Our target is XdhC, a xanthine dehydrogenase accessory protein from Verrucomicrobiales, or possibly one domain of it.

Here is its sequence: MNPWQEITRCMEIGTELVVVTVAAARGSVPGETGAKMLVSREGLLSGTVGGGRIEARALEEAGQLLDSSEATRLHCWNLQQDIGMTCGGEMTLLFERIAAKPPWHIAIFGAGHIVQALVPVLASLSCQIDVVDTRRDWLQRLPSSANITTHHLATFEAGASLLNECSFVLSITKGHGSDVPVLREVLTLFPGIPFLGVIGSASKRAALLRDLREAGINESLLEKITCPLGLPIGDNDPHEIAISVAAQLLERRDRR

And here is the 64-residue minibinder we started from: MTFATEEDRAFYERARRAHKSLVGDDEALDAQLDAFMAGLAANPDENTDEKRRDAVRDYLLQYI

The predicted pose of the binder on its target:
Amino acid sequence: MNPWQEITRCMEIGTELVVVTVAAARGSVPGETGAKMLVSREGLLSGTVGGGRIEARALEEAGQLLDSSEATRLHCWNLQQDIGMTCGGEMTLLFERIAAKPPWHIAIFGAGHIVQALVPVLASLSCQIDVVDTRRDWLQRLPSSANITTHHLATFEAGASLLNECSFVLSITKGHGSDVPVLREVLTLFPGIPFLGVIGSASKRAALLRDLREAGINESLLEKITCPLGLPIGDNDPHEIAISVAAQLLERRDRR
Amino acid sequence: MTFATEEDRAFYERARRAHKSLVGDDEALDAQLDAFMAGLAANPDENTDEKRRDAVRDYLLQYI
């Protein structure tokens, strides 16, 4: 696996790490310039800077950086004098700490009128948005932004593969028949999901819960479902619903 | 449609506006909404503000 893919994965899941890079090398050294080693609080994740004592010293230094407020450290080490190795040479190692700040992930199942109004509001926030629909033309109407990804899938519930255990999930699909499979899949795969909301009314909530109960979802999981989605403000206009939903999401984010 | 109170007229107008933003101008769909709203007004169990708002939301969800 190349180191950039692993770094990206760690940032996505919120794993704090130190990237150690061989920035320069002179003489006979065990590591290659450009080599990378990734270190977490659990220890070495992947890669190498040459093995042996240099690598053990780099692991120790990376651990100290993780415990500090510093963003980087640069060391030029003589392998004999500073590290106690038998090979002669110098290695310059750059240590970069990448803080654990996972993006706020919002996954929206559906791209209809409400979502058309909601996504522009959410896109102005510090979050990453995935939108799933079975209808390509609705997805194509959504704005282009670096923090929006659209997914044309055969079923809404197939989009559960986009989720992680910290995702905020909104089911705003074509109706009850497509919302229920989404809710069931999400609760089965992510019983600890921080937010799971579905568009509807208090009356529709009762029908949704009945169907999920019949599908074998237990009461503790059913209690996680927010319906109606959104704060009890505004009327049933899609733009007013979008504002009420965005406000509810901010409120729930701040309670985590 | 005729309305017993100004509050009932305002409620209908808000429902009609939300409907138009979803389906545009369509005589057949407007007539369907009017029939639904008339049925809602005639049903005492659906006469609370909360129940009426929920009923309209559920009706409009067929168009999202």

The site mixes helices and loops. On the target, keep three stretches in mind: H113 and I114, the run from I199 to K204, and the run from I233 to I241. The binder faced them with its first and third helices and its final residue. All structures and outcomes here came from computation, and none was measured in an experiment. Each mutation was made on the best design so far and compared with it.

## Design 1: R53M

We began in the binder's third helix, where R53 hydrogen-bonded to the backbone of target I233 and G234 and, through its own backbone, to N236. Scoring R53M suggested poorer predicted binding. No reliable bound structure emerged, but methionine lacks arginine's charge and hydrogen-bond donors, so it probably held that loop less well.

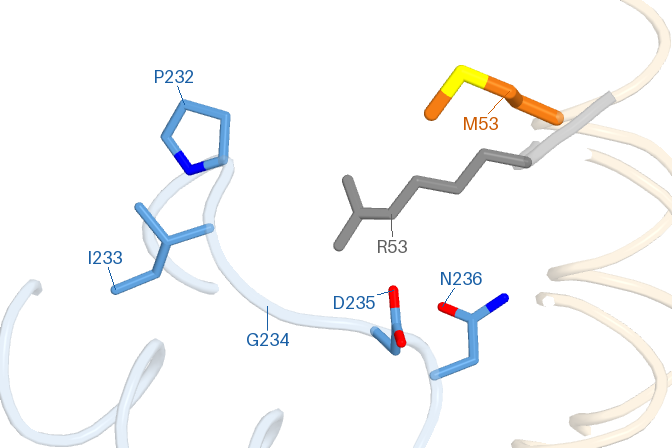
R53M near target I233, G234 and N236, with the old side chain gray, the new one orange and target residues blue. Only one of the repeated predictions is pictured each time, with dashes for its possible hydrogen bonds; the description keeps to bonds found in a majority of the models.

## Design 2: I64V

The binder's last residue, I64, rested against target I114 and I199. With I64V, engagement of the target was predicted to be roughly preserved. The valine could not be placed with confidence, though the result hinted that isoleucine's extra carbon contributed little. I64 stayed.

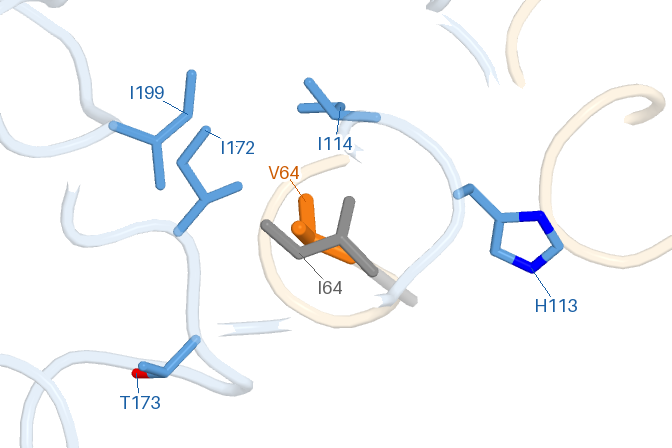
I64V beside target H113, I114 and I199.

## Design 3: D54L

Back in the third helix, binder D54 lay against target S201. In the D54L variant, predicted recognition of the target was poorer. There was no dependable model to inspect, but a greasy leucine plausibly suited the surroundings of that serine less well than aspartate did.

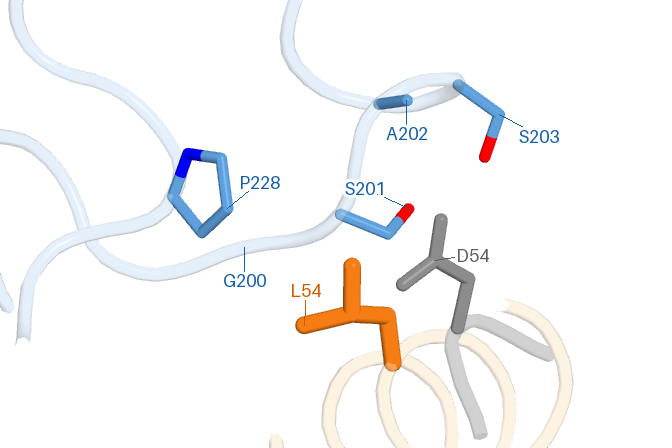
D54L beside target S201, A202 and S203.

## Design 4: D58I

One turn along, binder D58 hydrogen-bonded to target S201 and leaned on K204. Think of D58I as a predicted downgrade to binding. Its geometry remained uncertain, but an isoleucine side chain can neither accept a hydrogen bond nor complement a lysine's charge, and either loss could have mattered.

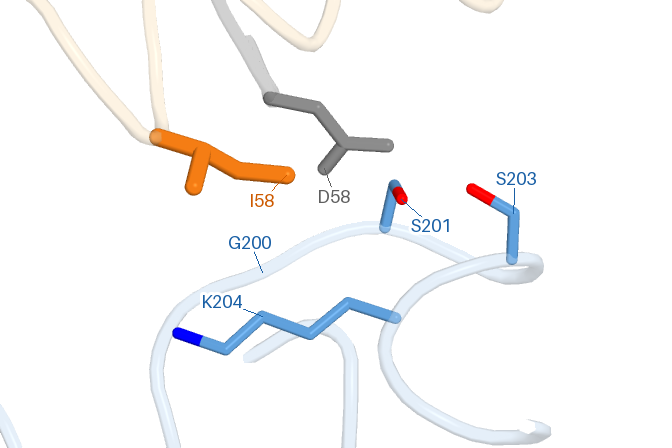
D58I with target S201 and K204.

## Design 5: A18R

Over in the first helix, binder A18 only grazed target N236 and D237. The calculation for A18R suggested weaker binding. You might have expected arginine to pair with D237, yet no convincing complex came out. Perhaps there was too little room for so long a side chain.

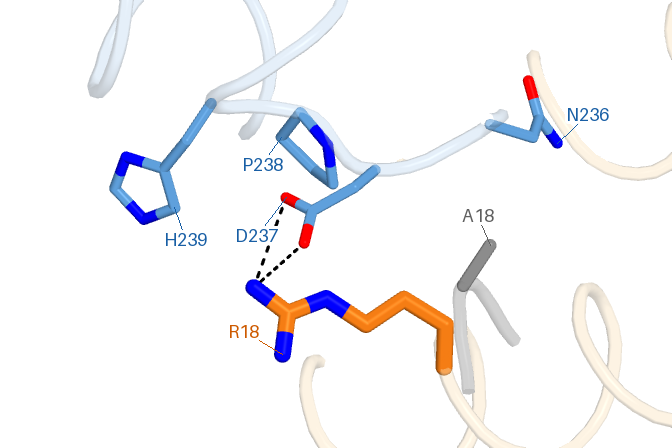
A18R facing target N236, D237 and P238.

## Design 6: V56Y

V56, in the binder's third helix, made only glancing contact with target N236. If the binder took on V56Y, its engagement was expected to be impaired. Without a trustworthy structure, I can only suggest that the bulky ring crowded the target loop.

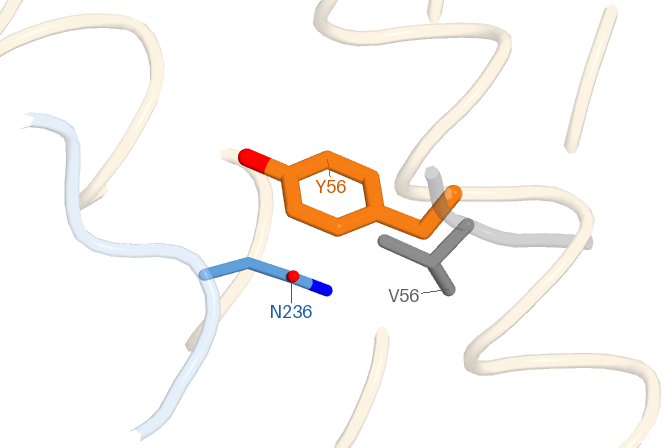
V56Y next to target N236.

## Design 7: R53L

Next, leucine replaced binder R53, the arginine that bonded to the backbone of target I233 and G234. In the R53L variant, modelled recognition was poorer, and the binding arrangement was unresolved. Like methionine, leucine presumably had nothing to offer those polar backbone groups. The starting sequence was still the best design so far.

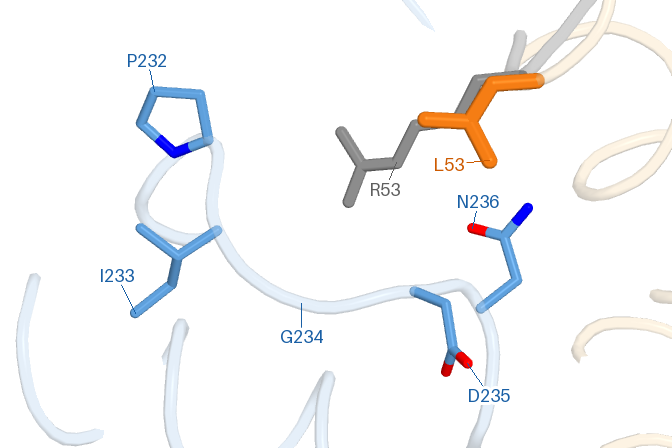
R53L laid onto the earlier design's pose, near target I233, G234 and N236.

## Design 8: R53K

What about lysine in place of that same arginine, with its bonds to target I233, G234 and N236? Think of R53K as a computed upgrade to binding, and one that was carried forward.

K53 kept the bonds to G234 and N236 but not I233. Elsewhere, binder D54 met target A202, and binder R57 gained a bond to the L229 backbone and packing against N236, while binder L61 lost touch with I199. My reading is that this loop favored a positively charged donor, and the shorter one let the helix settle differently.

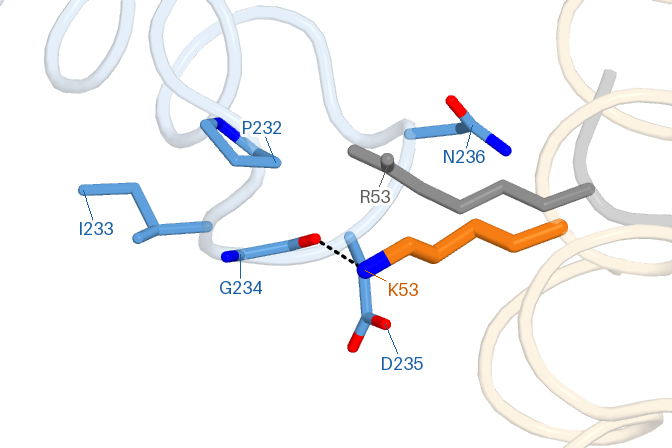
R53K alongside target I233, G234 and N236.

## Design 9: I64N

In the R53K design, binder I64 touched target I114 and I199 and shared a backbone-to-backbone hydrogen bond with H113. Scoring I64N pointed to better predicted binding, so R53K+I64N became the best design so far.

N64 hydrogen-bonded to the backbone of both H113 and I114 while staying against I114. Binder L61 regained I199, although three binder-to-target contacts lapsed: A18 with N236, D54 with A202, and R57 with L229. The amide probably earned its place by satisfying backbone groups that a hydrocarbon side chain could not.

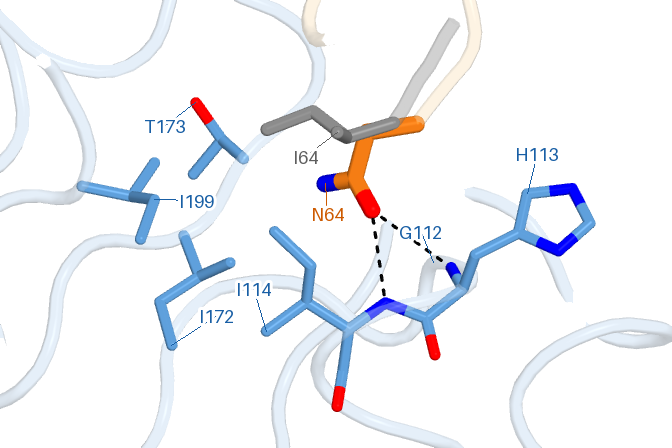
I64N among target H113, I114, T173 and I199.

## Design 10: L22Q

In the first helix, binder L22 sat against target H113. With L22Q, engagement was expected to be severely impaired. The modelling gave no clear placement, but a flexible, polar glutamine was probably a poor substitute for a hydrophobic surface against the histidine ring.

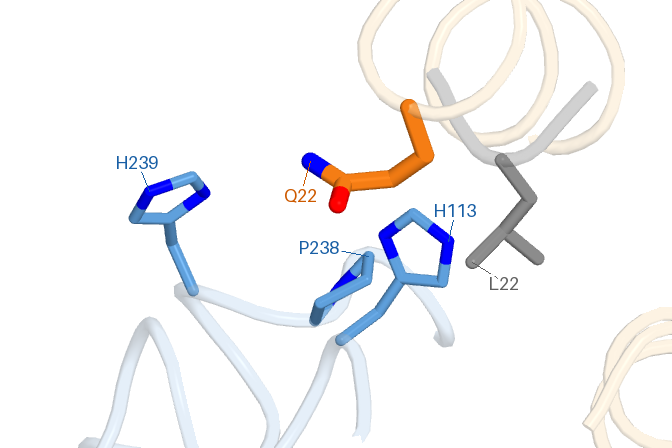
L22Q superimposed on the earlier design's pose, with target H113 and P238.

## Design 11: S21H

Its neighbor, binder S21, brushed target H113, D237 and P238. In the S21H variant, computed recognition was poorer. The histidine retained only a faint contact with H113, which suggested that the larger ring could not sit where serine had, beside D237 and P238.

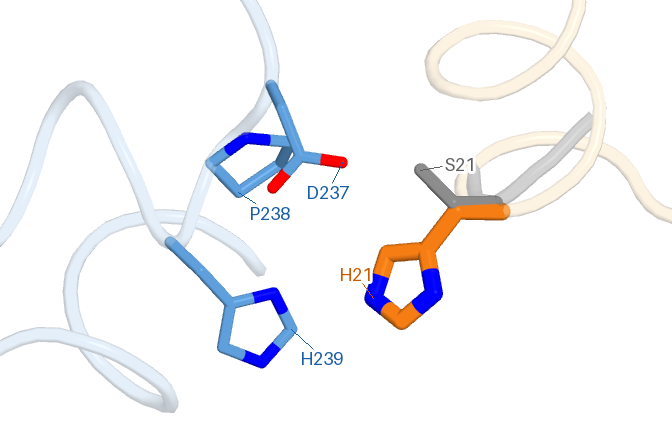
S21H near target D237, P238 and H239.

## Design 12: N64T

We returned to binder N64, which touched target I114 and bonded to the backbone there and at H113. Think of N64T as a large downgrade to predicted binding. No reliable complex was obtained. Threonine is polar too, but its short, branched side chain probably could not reproduce the amide's reach and bonding geometry.

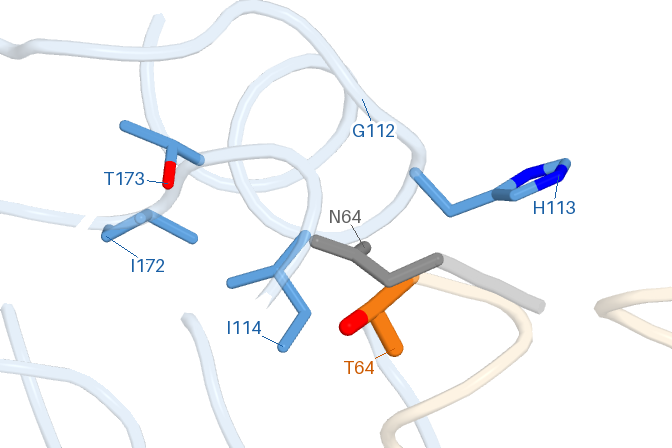
N64T beside target H113, I114 and T173.

## Design 13: L60Y

L60, in the binder's third helix, scarcely reached target N236. Evaluating L60Y suggested far poorer computed binding. That light contact did not explain so large an effect, and the variant's placement was uncertain. Tyrosine may simply have been too big for the space.

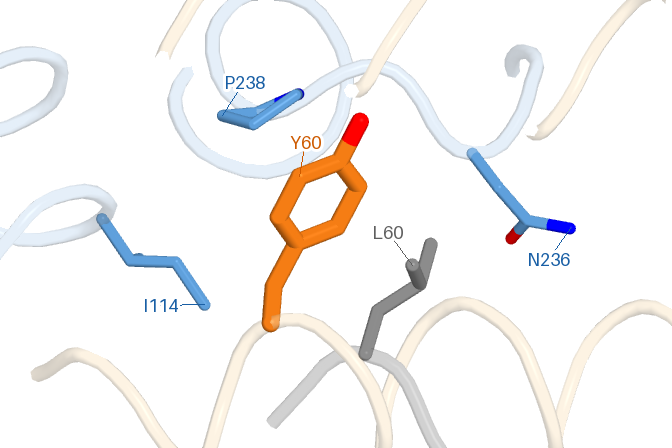
L60Y with target I114, N236 and P238.

## Design 14: K53L

Binder K53 bonded to the backbone of target G234 and used its own backbone to bond to N236. If the binder took on K53L, its engagement was predicted to suffer badly. Although no dependable structure emerged, the result matched the earlier nonpolar replacements here, again implying a need for a charged hydrogen-bond donor.

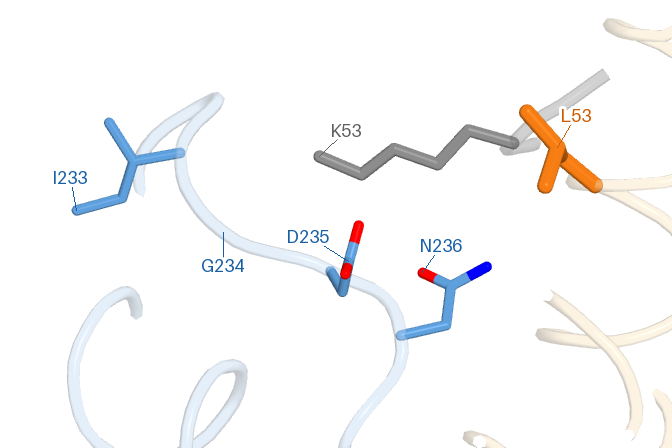
K53L by target G234, D235 and N236.

## Design 15: A18H

Binder A18, still lightly touching target N236 and D237, was now changed to histidine. In the A18H variant, predicted recognition was much poorer, with no well-defined way of docking. Arginine and histidine differ in shape and usual charge, so their added bulk was the likeliest shared problem.

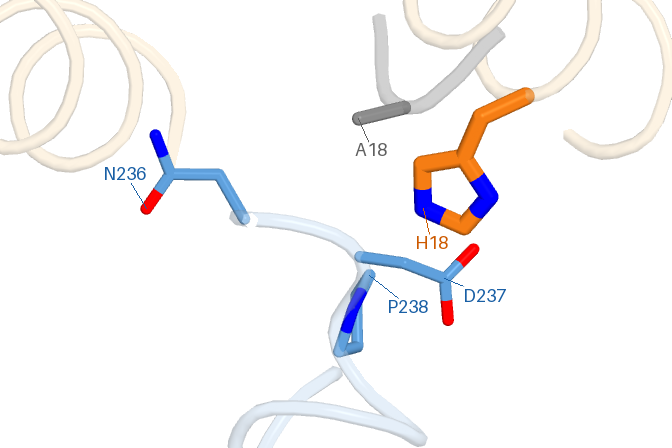
A18H overlaid on the earlier design's pose, near target N236, D237 and P238.

## Design 16: L22W

Then tryptophan replaced binder L22, the leucine resting on target H113. Think of L22W as a large upgrade to modelled binding. It joined R53K+I64N in the best design so far.

W22 packed against H113, I114 and P238, hydrogen-bonded to the N236 backbone, and bonded through its own backbone to H113. Elsewhere, binder A18 settled against N236, binder S21 bonded to D237, and binder D54 bonded to the S203 backbone, while binder R57 lost its packing on G200. The broad indole ring probably helped by bridging two stretches of the target, supplying a hydrogen-bond donor along with the hydrophobic surface that glutamine lacked.

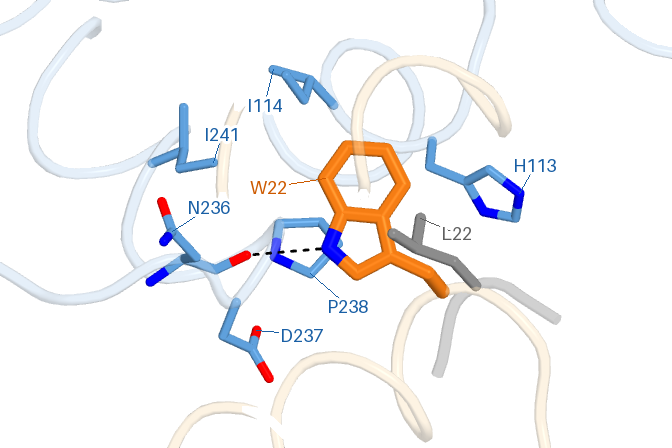
L22W among target H113, I114, N236 and P238.

## Design 17: L61I

In the third helix, binder L61 lay against target I199. Scoring L61I suggested essentially unchanged predicted binding. Isoleucine kept that contact, and binder N64 picked up one with target K174. Either hydrophobic side chain seemed adequate, and L61 was retained.

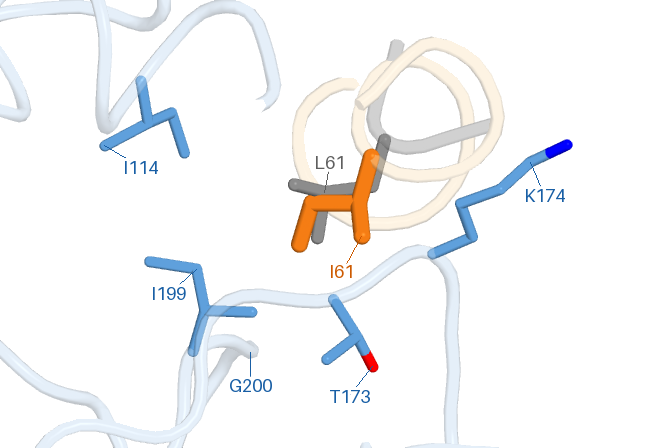
L61I near target K174, I199 and G200.

## The overall picture

The best design overall was L22W+R53K+I64N. It was predicted to bind far better than the start, and its interface was modelled with confidence.

Here is its sequence: MTFATEEDRAFYERARRAHKSWVGDDEALDAQLDAFMAGLAANPDENTDEKRKDAVRDYLLQYN

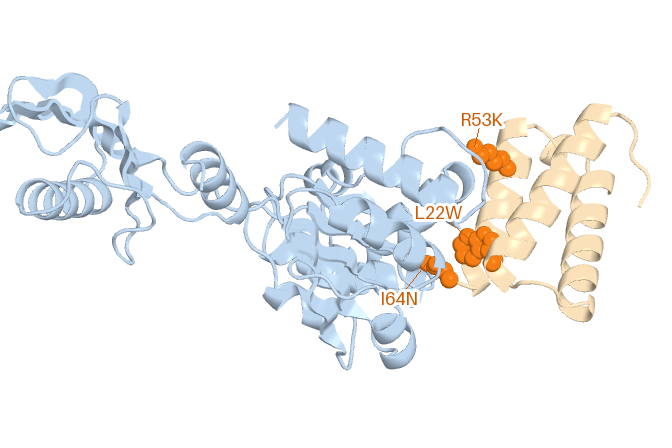
The whole final complex, with the target pale blue, the binder pale orange and the side chains of L22W+R53K+I64N as orange spheres.

So what did this target want from a binder? In the first helix, the predictions favored tryptophan at position 22, spanning target H113, I114 and P238, with small residues nearby at 18 and 21. At position 53 they favored a positive donor for the target's G234 backbone, lysine more than arginine. At position 64 they favored asparagine, which in the final model bonded to the backbone of target H113, I114 and T173.

Along the binder's third helix, the predictions favored aspartates at 54 and 58, facing target S201 to K204, and accepted leucine or isoleucine at 61 against I199. Binder R14 formed a salt bridge with target D235, and binder R57 bonded to G200 and N236, though neither arginine was varied, so their importance went untested.

As for what to avoid, the predictions went against nonpolar replacements at binder positions 53, 54 and 58, glutamine at 22 and threonine at 64. They also went against the larger side chains tried at 18, 21, 56 and 60, where a light contact with the target did not seem to mean room to grow.